The starting design is an antibody Fv that sits against a patch of helices and adjoining loops on its target, a STAS/SEC14 domain-containing protein from Cytophagales. All the structures and binding effects here come from prediction, and none has been measured.

Target sequence: MEDTIVLYEDTHLKSTFFTTKKYILNYWTGSGFLTDELFKEGMTGVAKAALEHDAKGILVNTLKFDLPISPELQQWYNENIVPMHLAAGITRMAFLLTDDFYAQLSIEQTMAEQQAKAQVTQYFNDYAKAEQWLMAPDSGLL

Starting design: VH: EVQLVESGGGLIQPGGSLRLSCVVSGFTFNSYKLSWIRQAPGKGLEWVSVIYSSGSTLYADSVKGRFTISRDSSQNTLYLQMNSLRAEDTAVYYCARITRSSAAWGQGTLVTVSS VL: DIQMTQSPSPLSASVGDRVTITCQASQDIDILLNWYQQKPGKAPKLLIHDATSLQAGVPSRFSGSGSGTDFTFTISSLQPEDIATYYCQQLFSFPQTFGGGTKVEIK

Predicted structure:
């Protein structure tokens, strides 16, 4: 089957690298009480492990994720995690959302997608489409 | 065995153009980010550009707008197109594959920009 | 950009001496630091990754320590073949900047 490496695992987060498909799946379990400190620990663990590998992107399964992201936590993520993702070669982030969230976001996101960046974020409500996008040959746009 | 071999260096006048090549072997070409790094004679190492496995690129401010990194995976070759060359671009240019746990460098190719 | 400040430069020592080179980052880079050896006319050779981890085939007289912003590279007993310039490089973010280098010479 698909070769995988577990990059990080605790009660709240399991991160798996698909070595042939060249993406990381971050699965938020919804188990236990997720705190800012546990979020930081998990994100740091994944980012450090990703530096050992050559993943192209990350698929984030947020279907059970329930931690409110404060402005302070977002700033911490941007300053501490995003640089390591980019250093590891990760230029695509796919977020798997519920159908309701996806419907609310999709029109605005589609119109704004044309940014020229080293890292591109895209939202999905279908795992297969997210995976296909992460594996696609790159010109920066699909 | 990972190998990187640069070519295309030479003597050029200011304002001129050169294209450097780096032929690679021993790894899956598009699976890694690849960098150009340069070293002026008697000076230290300076990062120039990277192309990610995704095809995204970054440049040092000193070369942005003048240099273009690219690749041709059918030929296992990394390129650096250098335009509007200046005297301060004089250096040995290396291509490199640098991961967290390894670094493979080519032998370098000398670019001299002089009138 | 992350500035890497390396010292001393240059350094003279006798065969058998303990040689210490330091590198200071302008911000916390965790352990994401490489040490290279470069001999004249050659490309840099990676000796140490992750601040402390020796590459295969690198003699045990070479070592590295540190984390965060302060890093140290040590040659426990300098040998004649260790004459080279040594560089640190941070891998935390692009540009993945280098220290200024330390040329090690035998007295």
């Amino acid at each position: 089957m698909e070769d995988t490496i577990v990059l990080y695992e605790d009660t709240h987060l399991k991160s798996t690298f698909f070595t042939t498909k060249k993406y990381i799946l971050n699965y938020w379990t919804g188990s236990g009480f997720l705190t800012d400190e546990l979020f930081k620990e998990g994100m740091t663990g994944v980012a450090k492990a990703a530096l050992e590998h050559d993943a192209k992107g990350i698929l984030v399964n947020t279907l059970k994720f329930d931690l409110p992201i404060s402005p302070e936590l977002q700033q911490w993520y941007n300053e501490n995690i995003v640089p390591m993702h980019l250093a590891a070669g990760i230029t695509r982030m796919a977020f798997l959302l519920t159908d309701d969230f996806y419907a609310q976001l999709s029109i605005e996101q589609t119109m704004a997608e044309q940014q020229a960046k080293a890292q591109v974020t895209q939202y999905f409500n279908d795992y297969a489409k997210a995976e296909q996008w992460l594996m696609a040959p790159d010109s920066g746009l699909l | 065995e990972v190998q990187l071999v640069e070519s295309g260096g030479g003597l050029i006048q200011p304002g001129g153009s050169l294209r450097l090549s780096c032929v690679v072997s021993g790894f899956t070409f598009n699976s890694y980010k690849l960098s150009w790094i340069r070293q002026a004679p008697g000076k230290g190492l300076e990062w120039v550009s990277v192309i990610y496995s995704s095809g995204s690129t970054l440049y040092a401010d000193s070369v942005k707008g003048r240099f273009t990194i690219s690749r041709d995976s059918s030929q296992n070759t990394l390129y650096l197109q250098m335009n509007s060359l200046r005297a301060e671009d004089t250096a040995v240019y290396y291509c490199a594959r640098i991961t967290r746990s390894s670094a493979a460098w080519g032998q370098g190719t000398l670019v001299t920009v002089s009138s | 950009d992350i500035q890497m400040t390396q010292s001393p430069s240059p350094l003279s020592a006798s065969v058998g001496d303990r040689v210490t080179i330091t590198c200071q980052a302008s911000q916390d880079i965790d352990i994401l630091l490489n040490w290279y050896q470069q001999k004249p006319g050659k490309a840099p050779k990676l000796l140490i990754h992750d601040a402390t981890s020796l590459q295969a085939g690198v003699p045990s007289r070479f070592s590295g320590s540190g984390s965060g912003t302060d890093f140290t590279f040590t040659i426990s007993s300098l040998q004649p073949e260790d004459i080279a310039t040594y560089y640190c490089q941070q891998l935390f973010s692009f540009p993945q900047t280098f220290g200024g280098g330390t040329k090690v010479e035998i007295k």

Binder residues carry H: for the heavy chain or L: for the light chain, and are numbered sequentially rather than by an antibody scheme. Residues without a prefix belong to the target.

CDR-H1 and CDR-H2 meet the end of a target helix, with hydrogen bonds to the backbone of Leu86 and Ala87. CDR-H3 lies against Leu51 and Glu52 on another helix, and the light chain covers Lys48, Leu51, Pro83 and Met84. Each step modifies the best design so far, which we call the reference.

We begin with H:Tyr52Asn in CDR-H2. The tyrosine hydrogen-bonds to the Leu86 backbone and rests against Leu86, Gly89 and Thr91. Predicted binding by the variant trails that of the reference, so the tyrosine stays. The variant cannot be placed reliably on the target, but asparagine is probably too short to reach the same backbone while covering the surface under the ring.

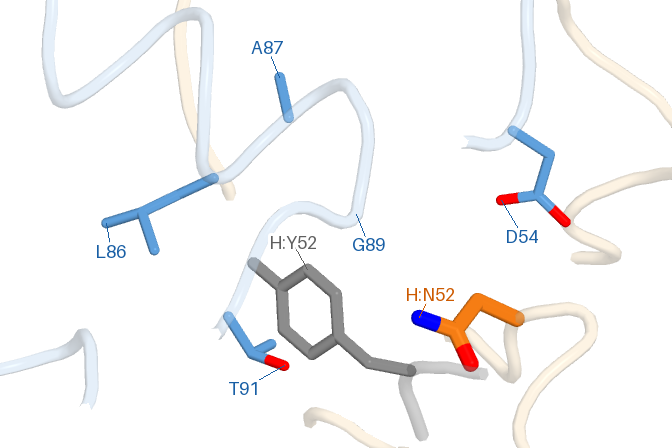
H:Tyr52Asn is shown with the old side chain in gray, the new one in orange, and target residues including Leu86, Gly89 and Thr91 in blue. Throughout, dashed lines are the polar contacts of just the one model drawn; some don't hold up in repeat predictions, and the text doesn't count them.

H:Tyr32Phe removes the hydroxyl from a CDR-H1 residue that has no persistent target contact. The model suggests that this leaves affinity about where it was, and the reference is unchanged. Phenylalanine finds no lasting partner either, so the hydroxyl seems to contribute little here.

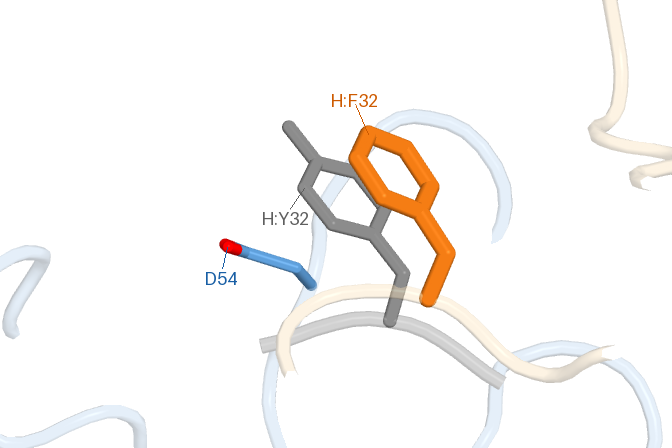
H:Tyr32Phe is shown near target Asp54.

In CDR-L3, L:Phe92Ser replaces a ring that lies on Pro83 and Met84. The binder bearing serine is predicted to engage the target less tightly than the reference does, and is set aside. Its pose is uncertain, though a small polar side chain would presumably leave this nonpolar patch uncovered.

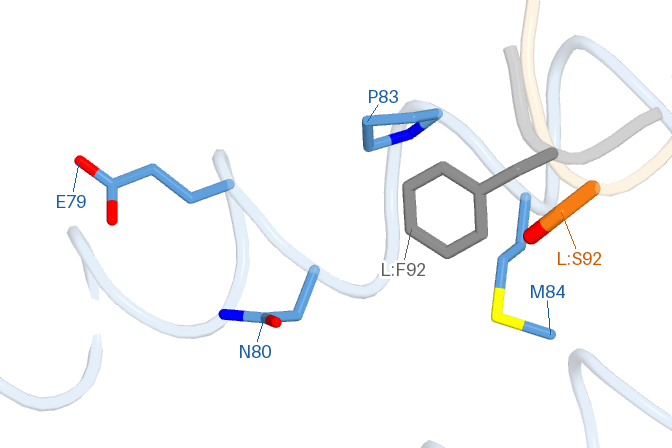
L:Phe92Ser is shown beside target Glu79, Asn80, Pro83 and Met84.

The next step is H:Arg100Trp/H:Ser101Arg in CDR-H3. The original arginine leans on Leu51 and Glu52, while the serine has no regular partner. Given this pair, computed binding drops, and neither replacement is kept. No dependable pose emerges. A rigid indole may fit poorly where a flexible arginine lay, or the new arginine may crowd the loop; we cannot separate the two effects.

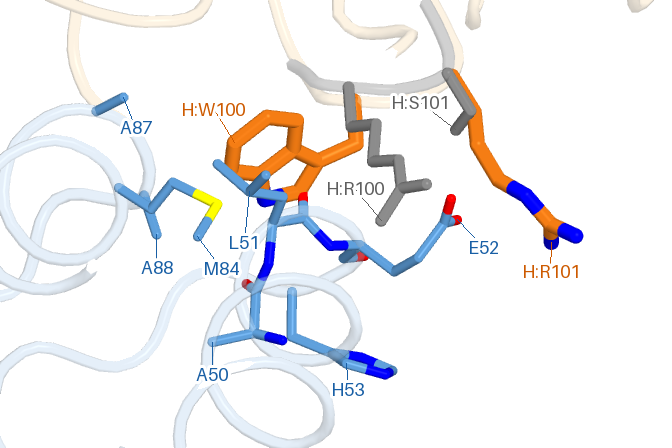
H:Arg100Trp/H:Ser101Arg is overlaid on the earlier pose, near target Leu51, Glu52 and His53.

H:Asn30Thr changes a CDR-H1 residue that makes no sustained contact. Under this replacement, the interface is expected to become neither appreciably stronger nor weaker, so asparagine remains. Threonine also stays out of contact, which probably explains the indifference.

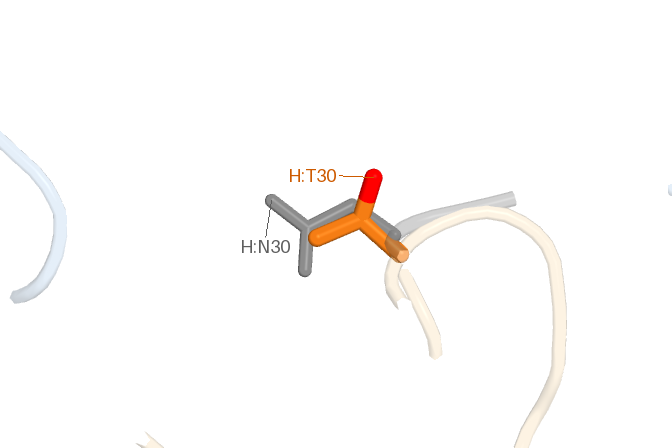
H:Asn30Thr is shown with no target residue near enough to draw.

H:Gly55Trp/L:Asp30Gly alters both chains. The CDR-H2 glycine only grazes Asp138, whereas the CDR-L1 aspartate forms a salt bridge with Lys48. Modelled binding by this variant falls short of the reference's, and it is dropped. There is no trustworthy pose to inspect. Losing the charge pair is one plausible cost and putting a large ring in place of glycine is another, but neither is isolated.

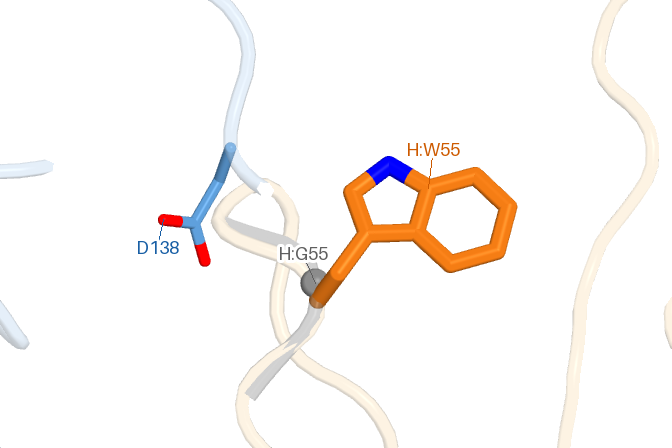
H:Gly55Trp is overlaid on the earlier pose beside target Asp138.

H:Thr99Arg puts a long, positive side chain at a CDR-H3 position with no stable contact. The model suggests that affinity is higher than before, and this variant becomes the reference. The arginine hydrogen-bonds to the Glu52 backbone, and H:Ser101 gains a hydrogen bond to the same residue. L:Phe92 now also touches Asn80 and L:Phe94 touches Leu86, while H:Ser56 loses its bond to the Ala118 backbone. Arginine's reach probably matters: Glu52 lies at the C-terminal end of a helix, where free carbonyls welcome a positively charged donor.

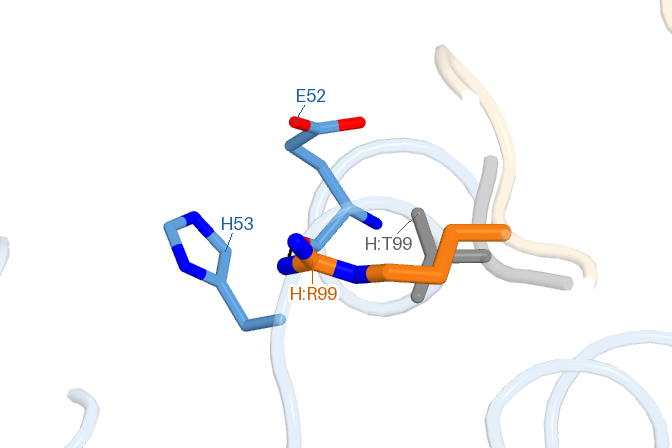
H:Thr99Arg is shown with target Glu52 and His53.

On that background comes L:Asp30Tyr, replacing the aspartate that lies against Lys48 and pairs with its charge. The tyrosine-bearing binder is predicted to engage the target far less tightly than the reference does, so aspartate is retained. The variant has no well-defined placement. Both designs lacking this aspartate fare worse, which points to the salt bridge, although tyrosine's bulk may add a penalty of its own.

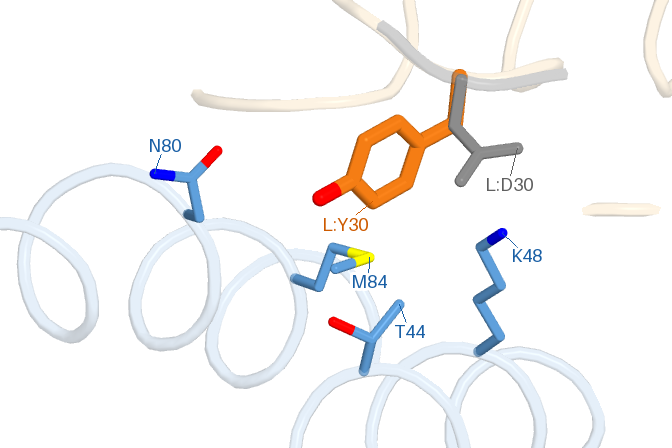
L:Asp30Tyr is shown among target Thr44, Lys48, Asn80 and Met84.

H:Tyr32Thr returns to the CDR-H1 tyrosine, which in the current reference rests against Asp54. Predicted binding rises, and the replacement is carried forward alongside H:Thr99Arg. Threonine hydrogen-bonds to Asp54, and H:Arg99 gains a salt bridge to the same carboxylate. L:Ile31 picks up Lys48, while H:Leu58 leaves Ala118 and L:Phe94 leaves Leu86. A short hydroxyl side chain seems to suit Asp54 while making room for the arginine. The phenylalanine tried on the earlier background would offer neither advantage.

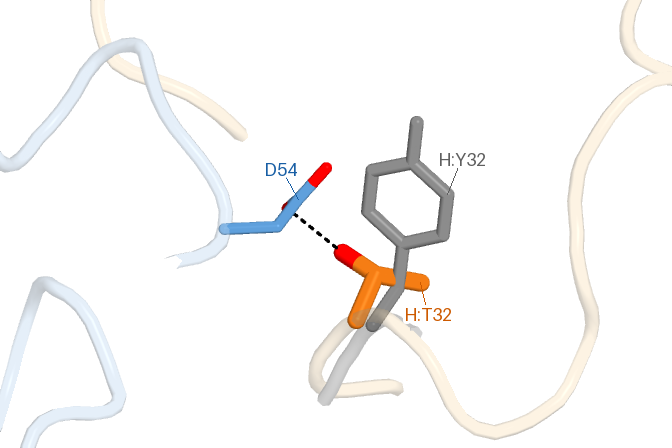
H:Tyr32Thr is shown next to target Asp54.

H:Ser54Ala trims a CDR-H2 serine that hydrogen-bonds to Thr91 and contacts Asp138. The modelled interface ends up about as strong as before, and the reference keeps its serine. Alanine settles against Lys56, H:Arg71 gains a salt bridge with Asp138 and L:Phe94 regains Leu86, while L:Ile31 loses Lys48. Either the serine's hydrogen bond is worth little or these adjustments offset its loss.

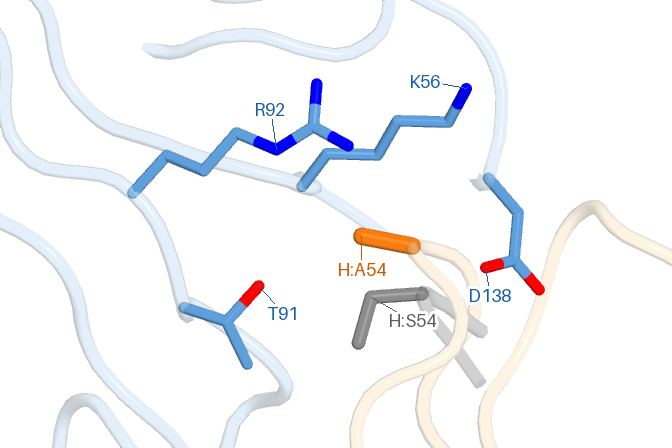
H:Ser54Ala is shown with target Lys56, Thr91, Arg92 and Asp138.

L:Phe92Leu puts a branched aliphatic group in place of the ring spanning Asn80, Pro83 and Met84. Predicted binding by this variant lags far behind that of the reference, and phenylalanine stays. Without a reliable pose we can only infer the cause, but hydrophobicity alone seems insufficient. The ring's broad, flat face probably matters too.

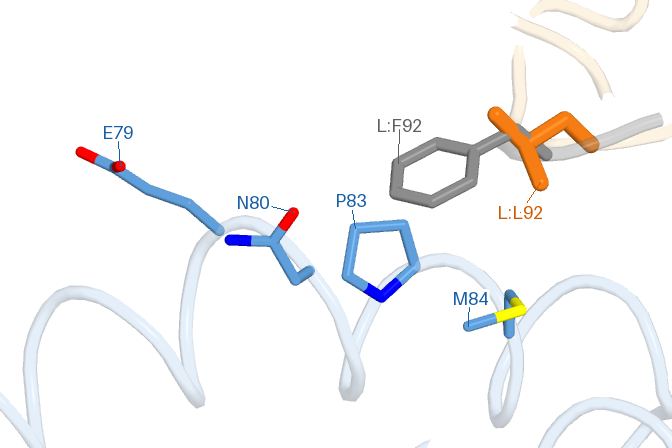
L:Phe92Leu is shown against target Glu79, Asn80, Pro83 and Met84.

H:Ser54Leu/L:Phe92Gln changes both the serine touching Thr91 and Asp138 and the ring over Asn80, Pro83 and Met84. The model puts affinity far lower than before, and the pair is discarded. The complex takes no clear arrangement. Loss of the ring could suffice, judging from the other replacements at L:Phe92, but the leucine's share is unknown.

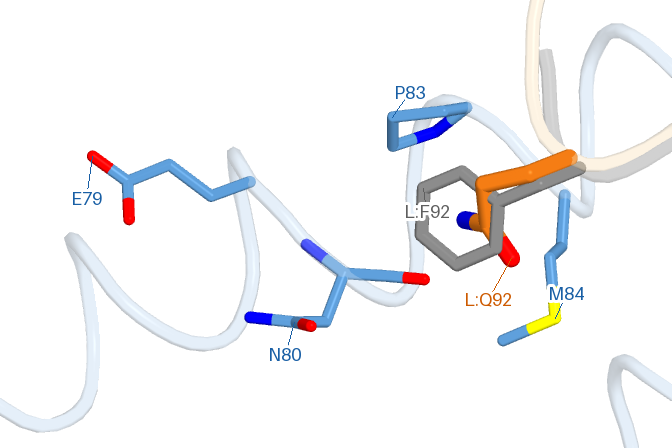
L:Phe92Gln is overlaid on the earlier pose near target Asn80, Pro83 and Met84.

Next is H:Lys33Arg/H:Ser56His. The CDR-H1 lysine hydrogen-bonds to the Ala87 backbone, and the CDR-H2 serine just brushes Ala118, Asp138 and Leu142. The binder bearing both replacements is predicted to engage the target far more tightly than the reference does, and takes its place.

H:Arg33 hydrogen-bonds to the backbones of Leu51, His53 and Ala88, lies against Ala88, and makes both a salt bridge and a backbone hydrogen bond with Asp54. H:His56 contacts Thr91 and Asp138, hydrogen-bonding to the latter. Nearby, the H:Ser31 backbone bonds to Lys22, H:Ser53 bonds to the Asp54 backbone, and H:Tyr52 shifts its packing from Leu86 to Ala88. L:Ile31 loses Lys48, and L:Phe94 loses Ala87. Arginine's broad guanidinium appears to bridge two helix ends in a way lysine did not, while histidine reaches farther than serine. Since they arrive together, the credit belongs to the pair.

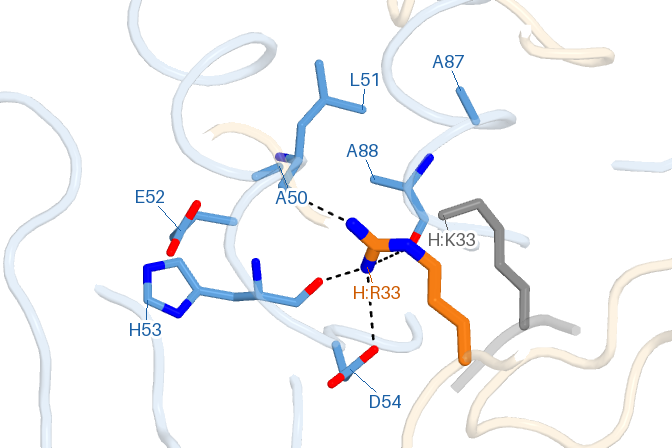
H:Lys33Arg is shown with target residues including Leu51, His53, Asp54, Ala87 and Ala88.

L:Phe92Glu introduces a negative charge where the ring meets Asn80, Pro83 and Met84. Computed binding drops steeply, and the reference stands. No convincing pose is found. A carboxylate would probably be costly to bury against proline and methionine, and nearby Glu79 may repel it.

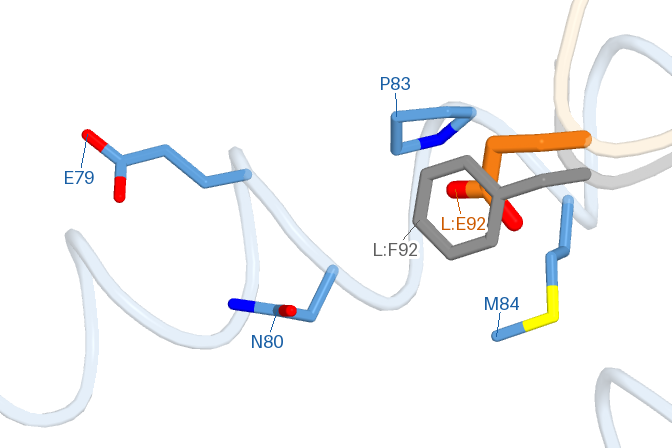
L:Phe92Glu is overlaid on the earlier pose beside target Glu79, Asn80, Pro83 and Met84.

H:Ser53Arg replaces the CDR-H2 serine that hydrogen-bonds to the Asp54 backbone. Under this change the interface is expected to become much weaker, so serine is kept. The binder adopts a different pose, in which the arginine contacts Asp66, makes a backbone hydrogen bond with it, and forms a salt bridge with Asp100. The original site probably lacks room for so long a side chain, and the new contacts apparently do not compensate for the move.

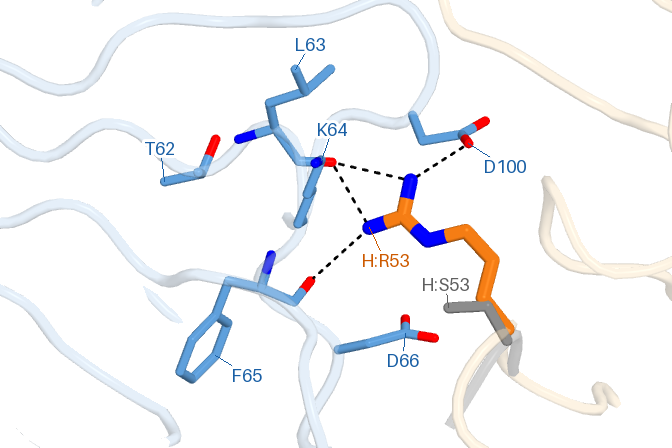
H:Ser53Arg is shown with the earlier binder overlaid on the new pose, near target Phe65, Asp66 and Asp100.

H:Arg33Ser shortens the side chain linking Leu51, His53, Asp54 and Ala88. Predicted binding by this variant falls far below that of the reference, and arginine stays. The pose is unresolved, but serine could hardly span those partners and has no charge to offer Asp54. Because H:His56 is still present, this supports an important role for H:Arg33, without telling us how much histidine adds.

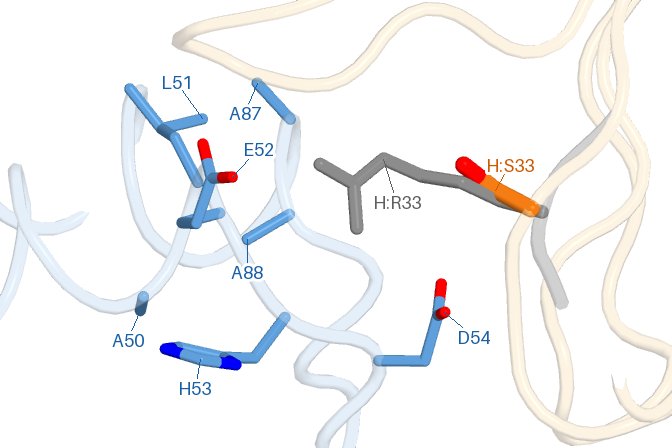
H:Arg33Ser is overlaid on the earlier pose among target Leu51, His53, Asp54 and Ala88.

The best design overall carries H:Tyr32Thr/H:Lys33Arg/H:Ser56His/H:Thr99Arg. It is predicted to bind far better than the starting design, and its interface is modelled with confidence.

Final design: VH: EVQLVESGGGLIQPGGSLRLSCVVSGFTFNSTRLSWIRQAPGKGLEWVSVIYSSGHTLYADSVKGRFTISRDSSQNTLYLQMNSLRAEDTAVYYCARIRRSSAAWGQGTLVTVSS VL: DIQMTQSPSPLSASVGDRVTITCQASQDIDILLNWYQQKPGKAPKLLIHDATSLQAGVPSRFSGSGSGTDFTFTISSLQPEDIATYYCQQLFSFPQTFGGGTKVEIK

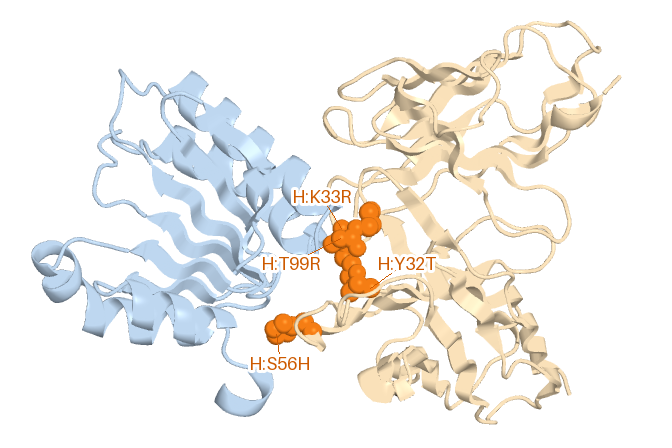
The final complex is shown with the target in pale blue, the binder in pale orange, and side chains that differ from the start as orange spheres.

Against this target, the predictions favor positive charges and hydrogen-bond donors around Asp54 and the neighboring helix ends. H:Arg33 and H:Arg99 supply reach and charge, with small hydroxyl residues, H:Thr32 and H:Ser53, beside them. H:Arg100 and H:Ser101 continue the interface along Lys48, Leu51 and Glu52, and H:His56 meets Thr91 and Asp138, though none of these three was changed alone. The predictions also favor an aromatic ring at L:Phe92 over Pro83 and Met84, the ring and hydroxyl of H:Tyr52 near Leu86 and Gly89, and an acid at L:Asp30 facing Lys48.

Modest replacements at H:Asn30 and H:Ser54 appear to make little difference. The changes the predictions discourage are shortening H:Arg33 or H:Tyr52, putting a long side chain at H:Ser53, giving up the acid at L:Asp30, and exchanging L:Phe92 for a polar, charged or even aliphatic residue.